# Minibinder mutations against a Panicoideae thioesterase domain-containing protein

The target is a thioesterase domain-containing protein from Panicoideae.

Target sequence: MTMGADDKRPPPPTPPAGEEGAVVADKALHALGFEFTRISAGEVAGRLPVTGTCCQPFGVLNGGVSALVAESAASVGAYMASGYQRVAGVQLSVNHLRPARLGDLVHAQATPVRLGRSIQVWEVQIWRTDPSTGECKDLVSTARVTLLTANPSRPEEMTSHEASIKKYAKL

Starting minibinder: SEAAAEEAYQAGLVNLEFDVVDANGKLVKVKGKELTDENIEMYASLYGIDTETLSPEEQLRRIIKALQ

The two are predicted to dock like this:
Amino acid sequence: MTMGADDKRPPPPTPPAGEEGAVVADKALHALGFEFTRISAGEVAGRLPVTGTCCQPFGVLNGGVSALVAESAASVGAYMASGYQRVAGVQLSVNHLRPARLGDLVHAQATPVRLGRSIQVWEVQIWRTDPSTGECKDLVSTARVTLLTANPSRPEEMTSHEASIKKYAKL
Amino acid sequence: SEAAAEEAYQAGLVNLEFDVVDANGKLVKVKGKELTDENIEMYASLYGIDTETLSPEEQLRRIIKALQ
């Protein structure tokens, strides 16, 4: 439960003024070089160039980076699928099946397994791609992500355009 | 070319679908031309696109390019 035991805590700090509207809440993900290529309620996808910053000391993609990618992609999907509700990660399970190495390009794809009223489960697959064609070649990791979506006390107010902007700003 | 880029953008505006929440709180699919400035800013922020200096139209062009 990443939302804390006390739901009355103040909202997260506002980003610095010069970067406010241009920065997604998951700055660490973008700093690692991840680029989303699809964001929707039914699928989130992106790519990650495996740079030195992304690697363990032996030139292999860091499993923790893969885990961050998986949870972030699933969280964005859950945000979209829930109609812009606040999302909290509950559980992340990752199986690292094959290495990706420095210089590789990996493709991540998140799809829903179960879209409940307050609990969503997403599957994330991370593939090494052919650098010349972009085709997925080797399955590097699989993940399951369980997320909790906040239920607003007044759904109509929370799901309007203005409510969506307010929810996004609190992320 | 610039003409080819404009043609691709216009095609994206009418062909690509976007998930948005309507006034009733229902998740619906709309085309790019139906996106409000608020919708565009939300998508741009998720894609990591500059929302401070780029106009909504410029933001949308980059969103559509990311999808193609």

Every structure and binding outcome described here is a computational prediction, not a measurement.

## Candidate 1: S45V and A66Y

What happens when the binder's Ser45, in helix 2, becomes valine and its Ala66, in helix 3, becomes tyrosine?

Prediction: The candidate is predicted to bind worse than the start, which remains the working design. Neither can be placed reliably on the target, so contacts offer no explanation.

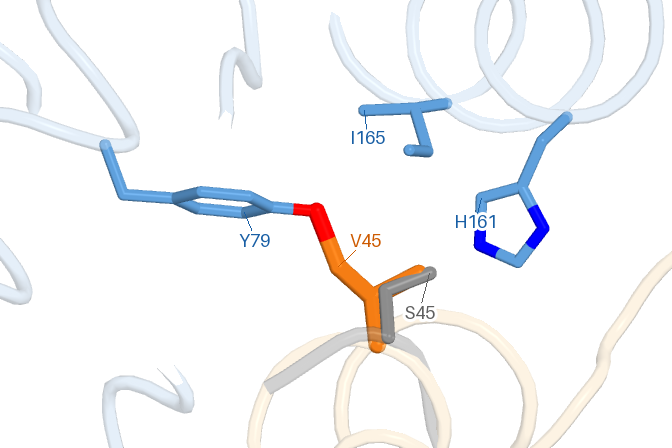
S45V near target Tyr79, His161 and Ile165, with the old binder laid onto the new pose, the old side chain gray, the new one orange and target residues blue. Dashes in these pictures mark polar contacts in a single prediction; the text counts only contacts that most of the models share.

## Candidate 2: D50M

What if the binder's loop residue Asp50 trades its negative charge for nonpolar methionine?

Prediction: Predicted affinity decreases, and Asp50 stays. The binder's position is uncertain before and after, leaving the cause open.

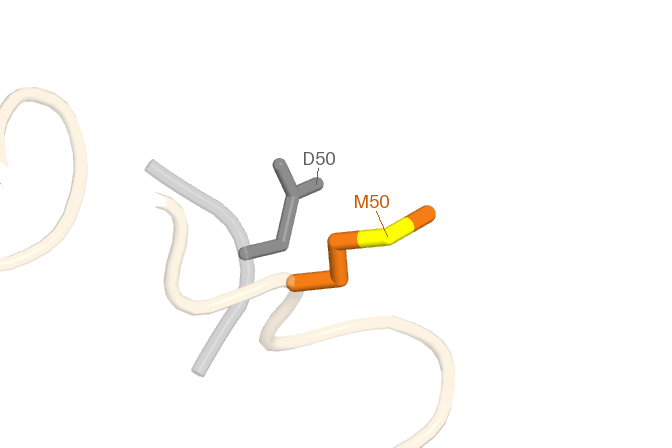
D50M, with the old binder overlaid on the new pose and no target residue near enough to draw.

## Candidate 3: G48W

How does tryptophan fare in place of the binder's loop residue Gly48?

Prediction: It is predicted to bind more weakly, so glycine remains. The loop may need glycine's backbone freedom, but neither version has a dependable pose to test that idea.

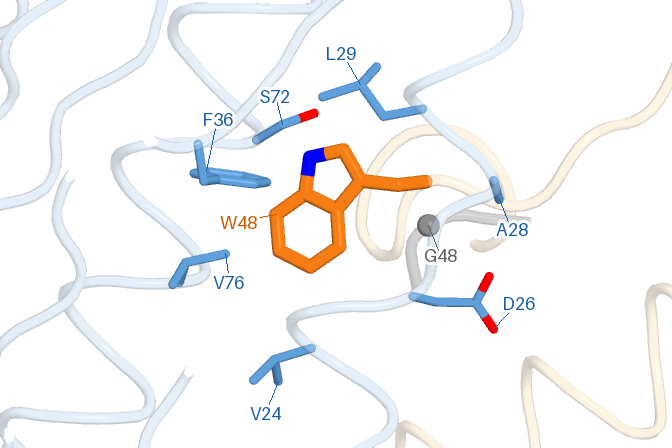
G48W with target Val24, Asp26, Ala28, Leu29, Phe36, Ser72 and Val76, the old binder overlaid on the new pose.

## Candidate 4: Y47M

What follows when Tyr47, in the binder's helix 2, becomes methionine?

Prediction: Predicted affinity increases greatly, and this becomes the working design. The previously unsettled binder now has a defined pose, with Met47 against Phe36 and Ile39 in the target's strand region. A flexible, nonpolar chain plausibly fits these hydrophobic residues better than a rigid ring bearing a hydroxyl.

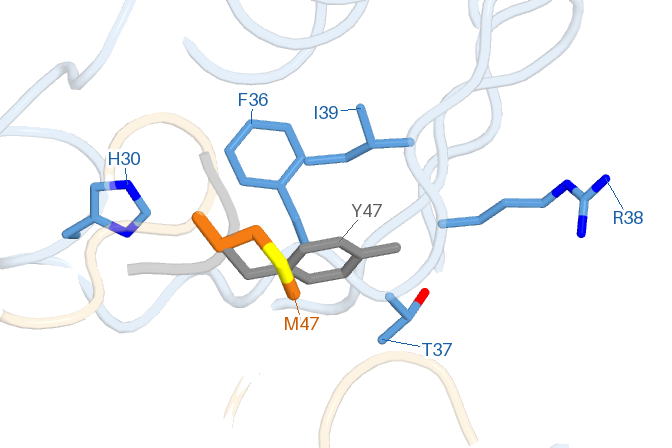
Y47M beside target His30, Phe36, Thr37, Arg38 and Ile39.

## Candidate 5: N39G

What is the effect of replacing Asn39, also in binder helix 2, with glycine?

Prediction: The candidate is predicted to bind far worse and is set aside. Asn39 has no consistent target contact, yet the pose becomes uncertain without it. Glycine tends to destabilize helices and may loosen the one carrying Met47.

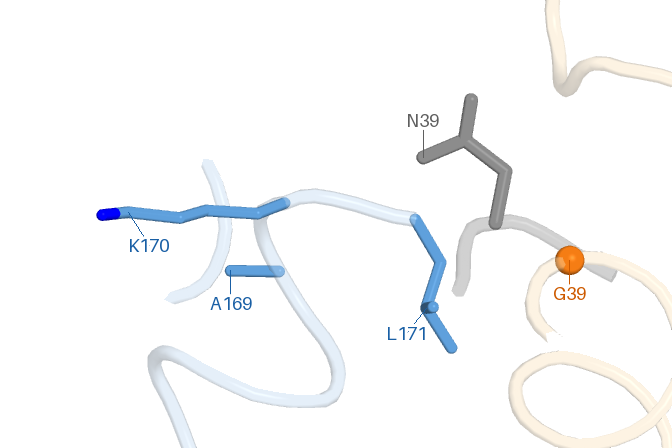
N39G overlaid on the earlier design's pose, near target Ala169, Lys170 and Leu171.

## Candidate 6: E38D and M42F

What if binder helix 2 takes a shorter acid at position 38 and phenylalanine at position 42?

Prediction: Predicted affinity decreases sharply, and neither mutation is kept. Beforehand, Glu38 only grazes target Lys170, while Met42 nestles against target Tyr79, Tyr84 and Leu171. Afterward there is no reliable pose. A stiff ring may fit poorly where methionine can bend, although the two mutations' effects cannot be separated.

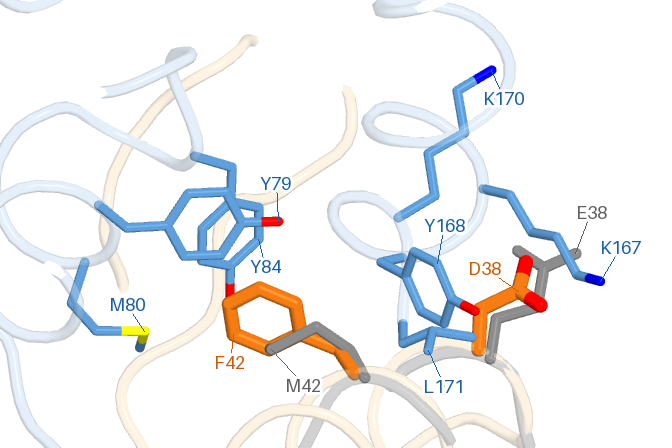
M42F and E38D overlaid on the earlier pose, with target Tyr79, Met80, Tyr84, Lys167, Tyr168, Lys170 and Leu171.

## Candidate 7: L67M

How does methionine compare with Leu67 in the binder's helix 3?

Prediction: This candidate is predicted to bind much more tightly, and L67M joins Y47M in the working design. Leucine lies against target Thr37 and Arg38, whereas methionine meets target Ile39, a more natural partner for a nonpolar chain.

The binder also moves. Its Ser45 now touches target Val23 and hydrogen-bonds to that residue's backbone, while its Asp19 backbone loses a hydrogen bond to target Tyr84. The gain may reflect this whole rearrangement.

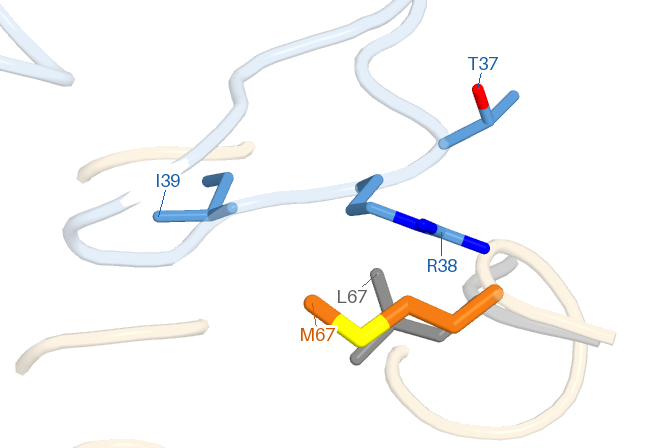
L67M beside target Thr37, Arg38 and Ile39.

## Candidate 8: L46Y

What does tyrosine do in place of Leu46 in binder helix 2?

Prediction: The candidate is predicted to bind far more weakly, so leucine stays. Leu46 sits among target Val23, Ile39, Val76 and Tyr79, and its backbone hydrogen-bonds to target His30. With tyrosine, the binder has no trustworthy placement. This hydrophobic cluster probably cannot accommodate a larger, polar-tipped ring.

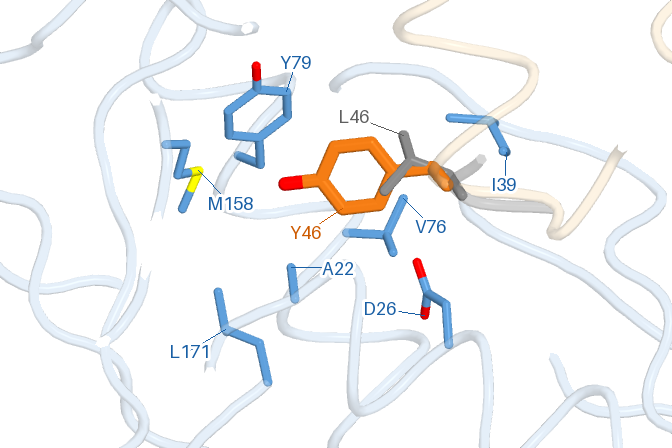
L46Y with target Ala22, Asp26, Ile39, Val76, Tyr79, Met158 and Leu171.

## Candidate 9: E41V and A66R

What results when the binder's Glu41, in helix 2, becomes valine and its Ala66, in helix 3, becomes arginine?

Prediction: Predicted affinity increases, and both mutations enter the working design. Ala66 only brushes target Phe36 and Thr37, but the long, positive Arg66 rests against target Glu35 and forms a salt bridge with it. Glu41 skims target Ala22, while Val41 has no lasting contact.

The pose shifts, costing binder Ser45 its hydrogen bond and packing with target Val23, and binder Met67 its packing with target Ile39. The salt bridge may outweigh these losses, though Val41 could also contribute.

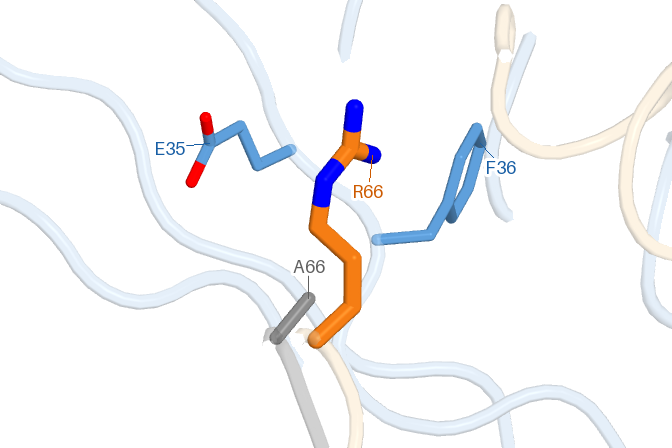
A66R beside target Glu35 and Phe36.

## Candidate 10: M42W

What if Met42 in binder helix 2 becomes tryptophan?

Prediction: Predicted affinity decreases steeply, and methionine is retained. Met42 contacts target Tyr79, Met80 and Tyr84. Tryptophan keeps only Tyr79 of these and meets target Pro13, Thr14, Pro15 and Pro16 as the binder shifts.

Binder Val21 loses its backbone hydrogen bond to target Tyr84, and binder Tyr43 and Leu46 part from target Met80 and Val76, respectively. The bulky ring seems to pry the interface out of alignment.

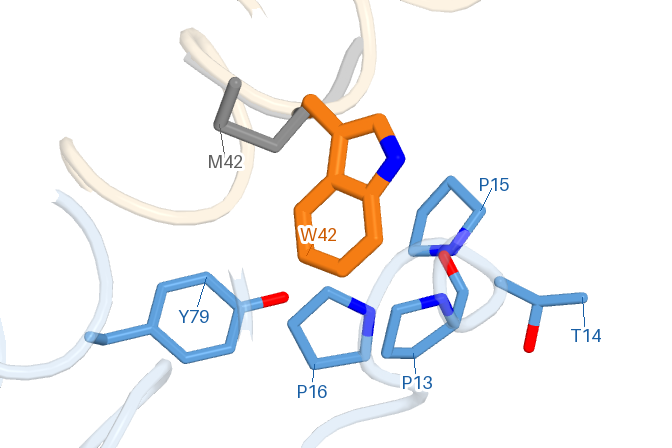
M42W with target Pro13, Thr14, Pro15, Pro16 and Tyr79, the old binder overlaid on the new pose.

## Candidate 11: L46A and M67I

How does the binder respond to alanine at position 46 together with isoleucine at position 67?

Prediction: It is predicted to bind much worse, and both mutations are dropped. In the working design, Leu46 presses against target Ile39, Val76 and Tyr79, while Met67 scarcely reaches target Thr37. The candidate cannot be placed with confidence. Alanine probably leaves a hydrophobic gap, but isoleucine may share the blame.

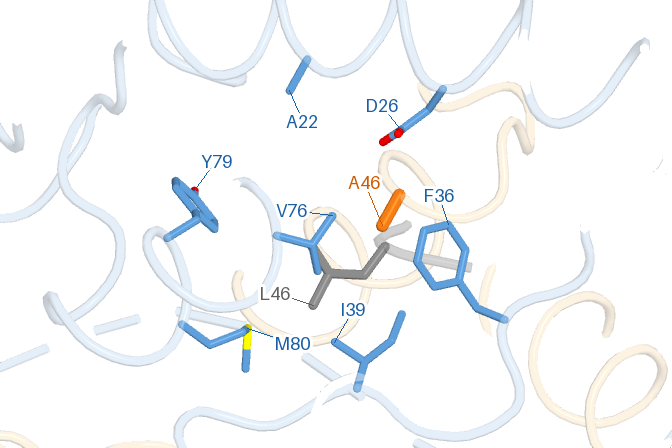
L46A with target Ala22, Asp26, Phe36, Ile39, Val76, Tyr79 and Met80.

## Candidate 12: L35A and V41K

What comes of changing the binder's loop residue Leu35 to alanine and its helix 2 residue Val41 to lysine?

Prediction: Predicted affinity decreases, leaving the working design unchanged. The pose moves, but neither position steadily touches the target before or after, so direct contacts do not explain the loss.

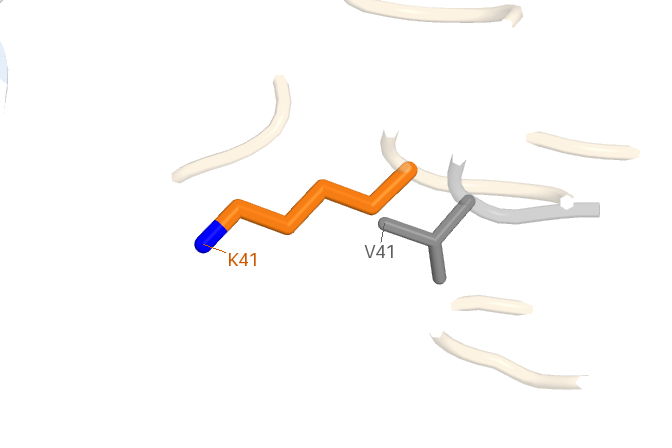
V41K, with no target residue close enough to show.

## Candidate 13: S45V

What does valine alone do in place of Ser45 in binder helix 2?

Prediction: Predicted affinity is about the same, and serine stays. Ser45 lightly touches target Val23 and Asp26, whereas valine, in a shifted pose, lies against target Val23, Val24 and Ala25. Extra nonpolar contact evidently need not improve predicted binding.

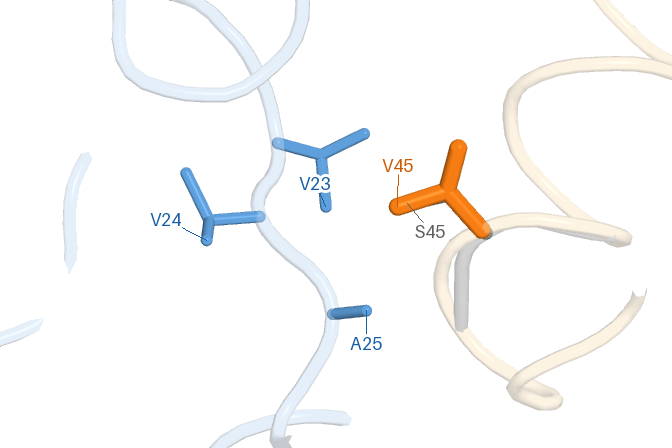
S45V with target Val23, Val24 and Ala25, the old binder overlaid on the new pose.

## Candidate 14: D19I and Y43I

What if isoleucine replaces both Asp19 in the binder's strand 1 and Tyr43 in its helix 2?

Prediction: The candidate is predicted to bind much more weakly and is not carried forward. Asp19 contacts target Ser40 and hydrogen-bonds to the backbone of target Ala41. Ile19 bonds to Ala41 backbone to backbone and leans on it and target Gly42. Ile43 keeps tyrosine's target partners, Ile39 and Met80.

As the pose shifts, hydrogen bonds form from the binder's Glu17 backbone to target Arg38 and from binder Asn39 to target Tyr84, and binder Leu46 reaches target Met80. However, binder Val21 loses its hydrogen bond and packing with Tyr84, and binder Met42 leaves Met80. These losses may dominate, though neither mutation can be singled out.

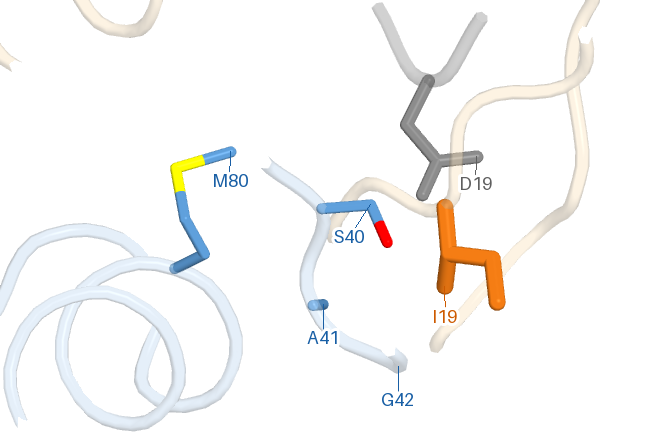
D19I near target Ser40, Ala41, Gly42 and Met80.

## Candidate 15: D19I and R66H

And what if D19I is paired with histidine in place of the binder's Arg66?

Prediction: Predicted affinity decreases greatly, so both mutations are discarded. The working design links Asp19 to target Ser40 and Ala41, and Arg66 to target Glu35, whereas this candidate has no dependable pose. Isoleucine's side chain cannot hydrogen-bond and histidine is mostly uncharged, so either change could matter.

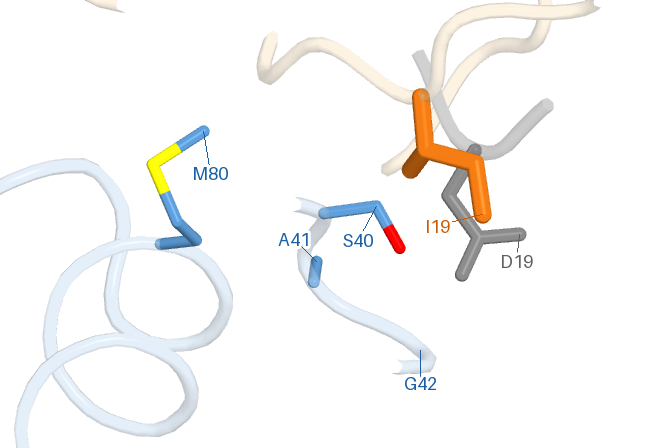
D19I with target Ser40, Ala41, Gly42 and Met80.

## Candidate 16: R66V

How does valine compare with Arg66 in binder helix 3?

Prediction: The candidate is predicted to bind worse, and arginine remains. Valine still touches target Glu35 in a shifted pose, but the salt bridge is gone. This single mutation suggests that the charge pairing is useful.

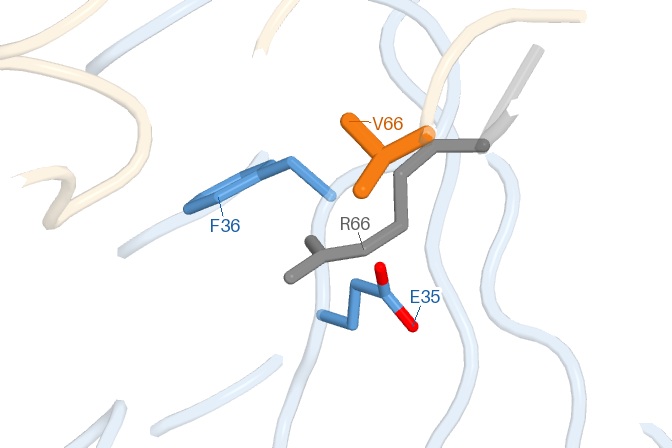
R66V beside target Glu35 and Phe36.

## The final design: E41V, Y47M, A66R and L67M

Candidate 9 ranks best overall. It is predicted to bind far better than the start, with a confidently modelled interface.

Final sequence: SEAAAEEAYQAGLVNLEFDVVDANGKLVKVKGKELTDENIVMYASLMGIDTETLSPEEQLRRIIKRMQ

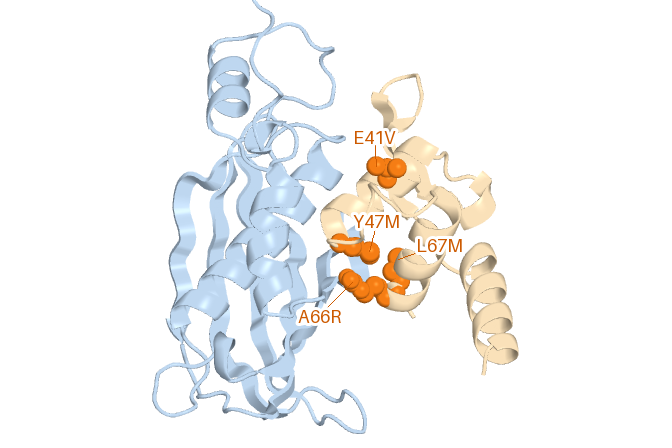
The whole final complex, with the target pale blue, the binder pale orange and side chains that differ from the start as orange spheres.

## What does this target want from a binder?

The predictions favor a hydrophobic face on binder helix 2, matched in size to target Ile39, Val76, Tyr79, Met80 and Tyr84. That means flexible methionines at binder positions 42 and 47 and leucine at 46, alongside Tyr43. Methionine is also favored over leucine at 67, although its final contact is slight.

Polar links surround this core. Binder Asp19 hydrogen-bonds to the backbone of target Ala41, the binder's Val21 backbone to target Tyr84, and its Met47 and Gly48 backbones to target His30. A long, positive side chain at binder position 66 suits target Glu35.

The predictions argue against large aromatic rings at binder positions 42, 46 and 47, glycine at 39 and loss of the charge at 66. Shrinking Leu46 or putting isoleucine at 19 or 43 also looks unfavorable, though that evidence comes only from paired mutations.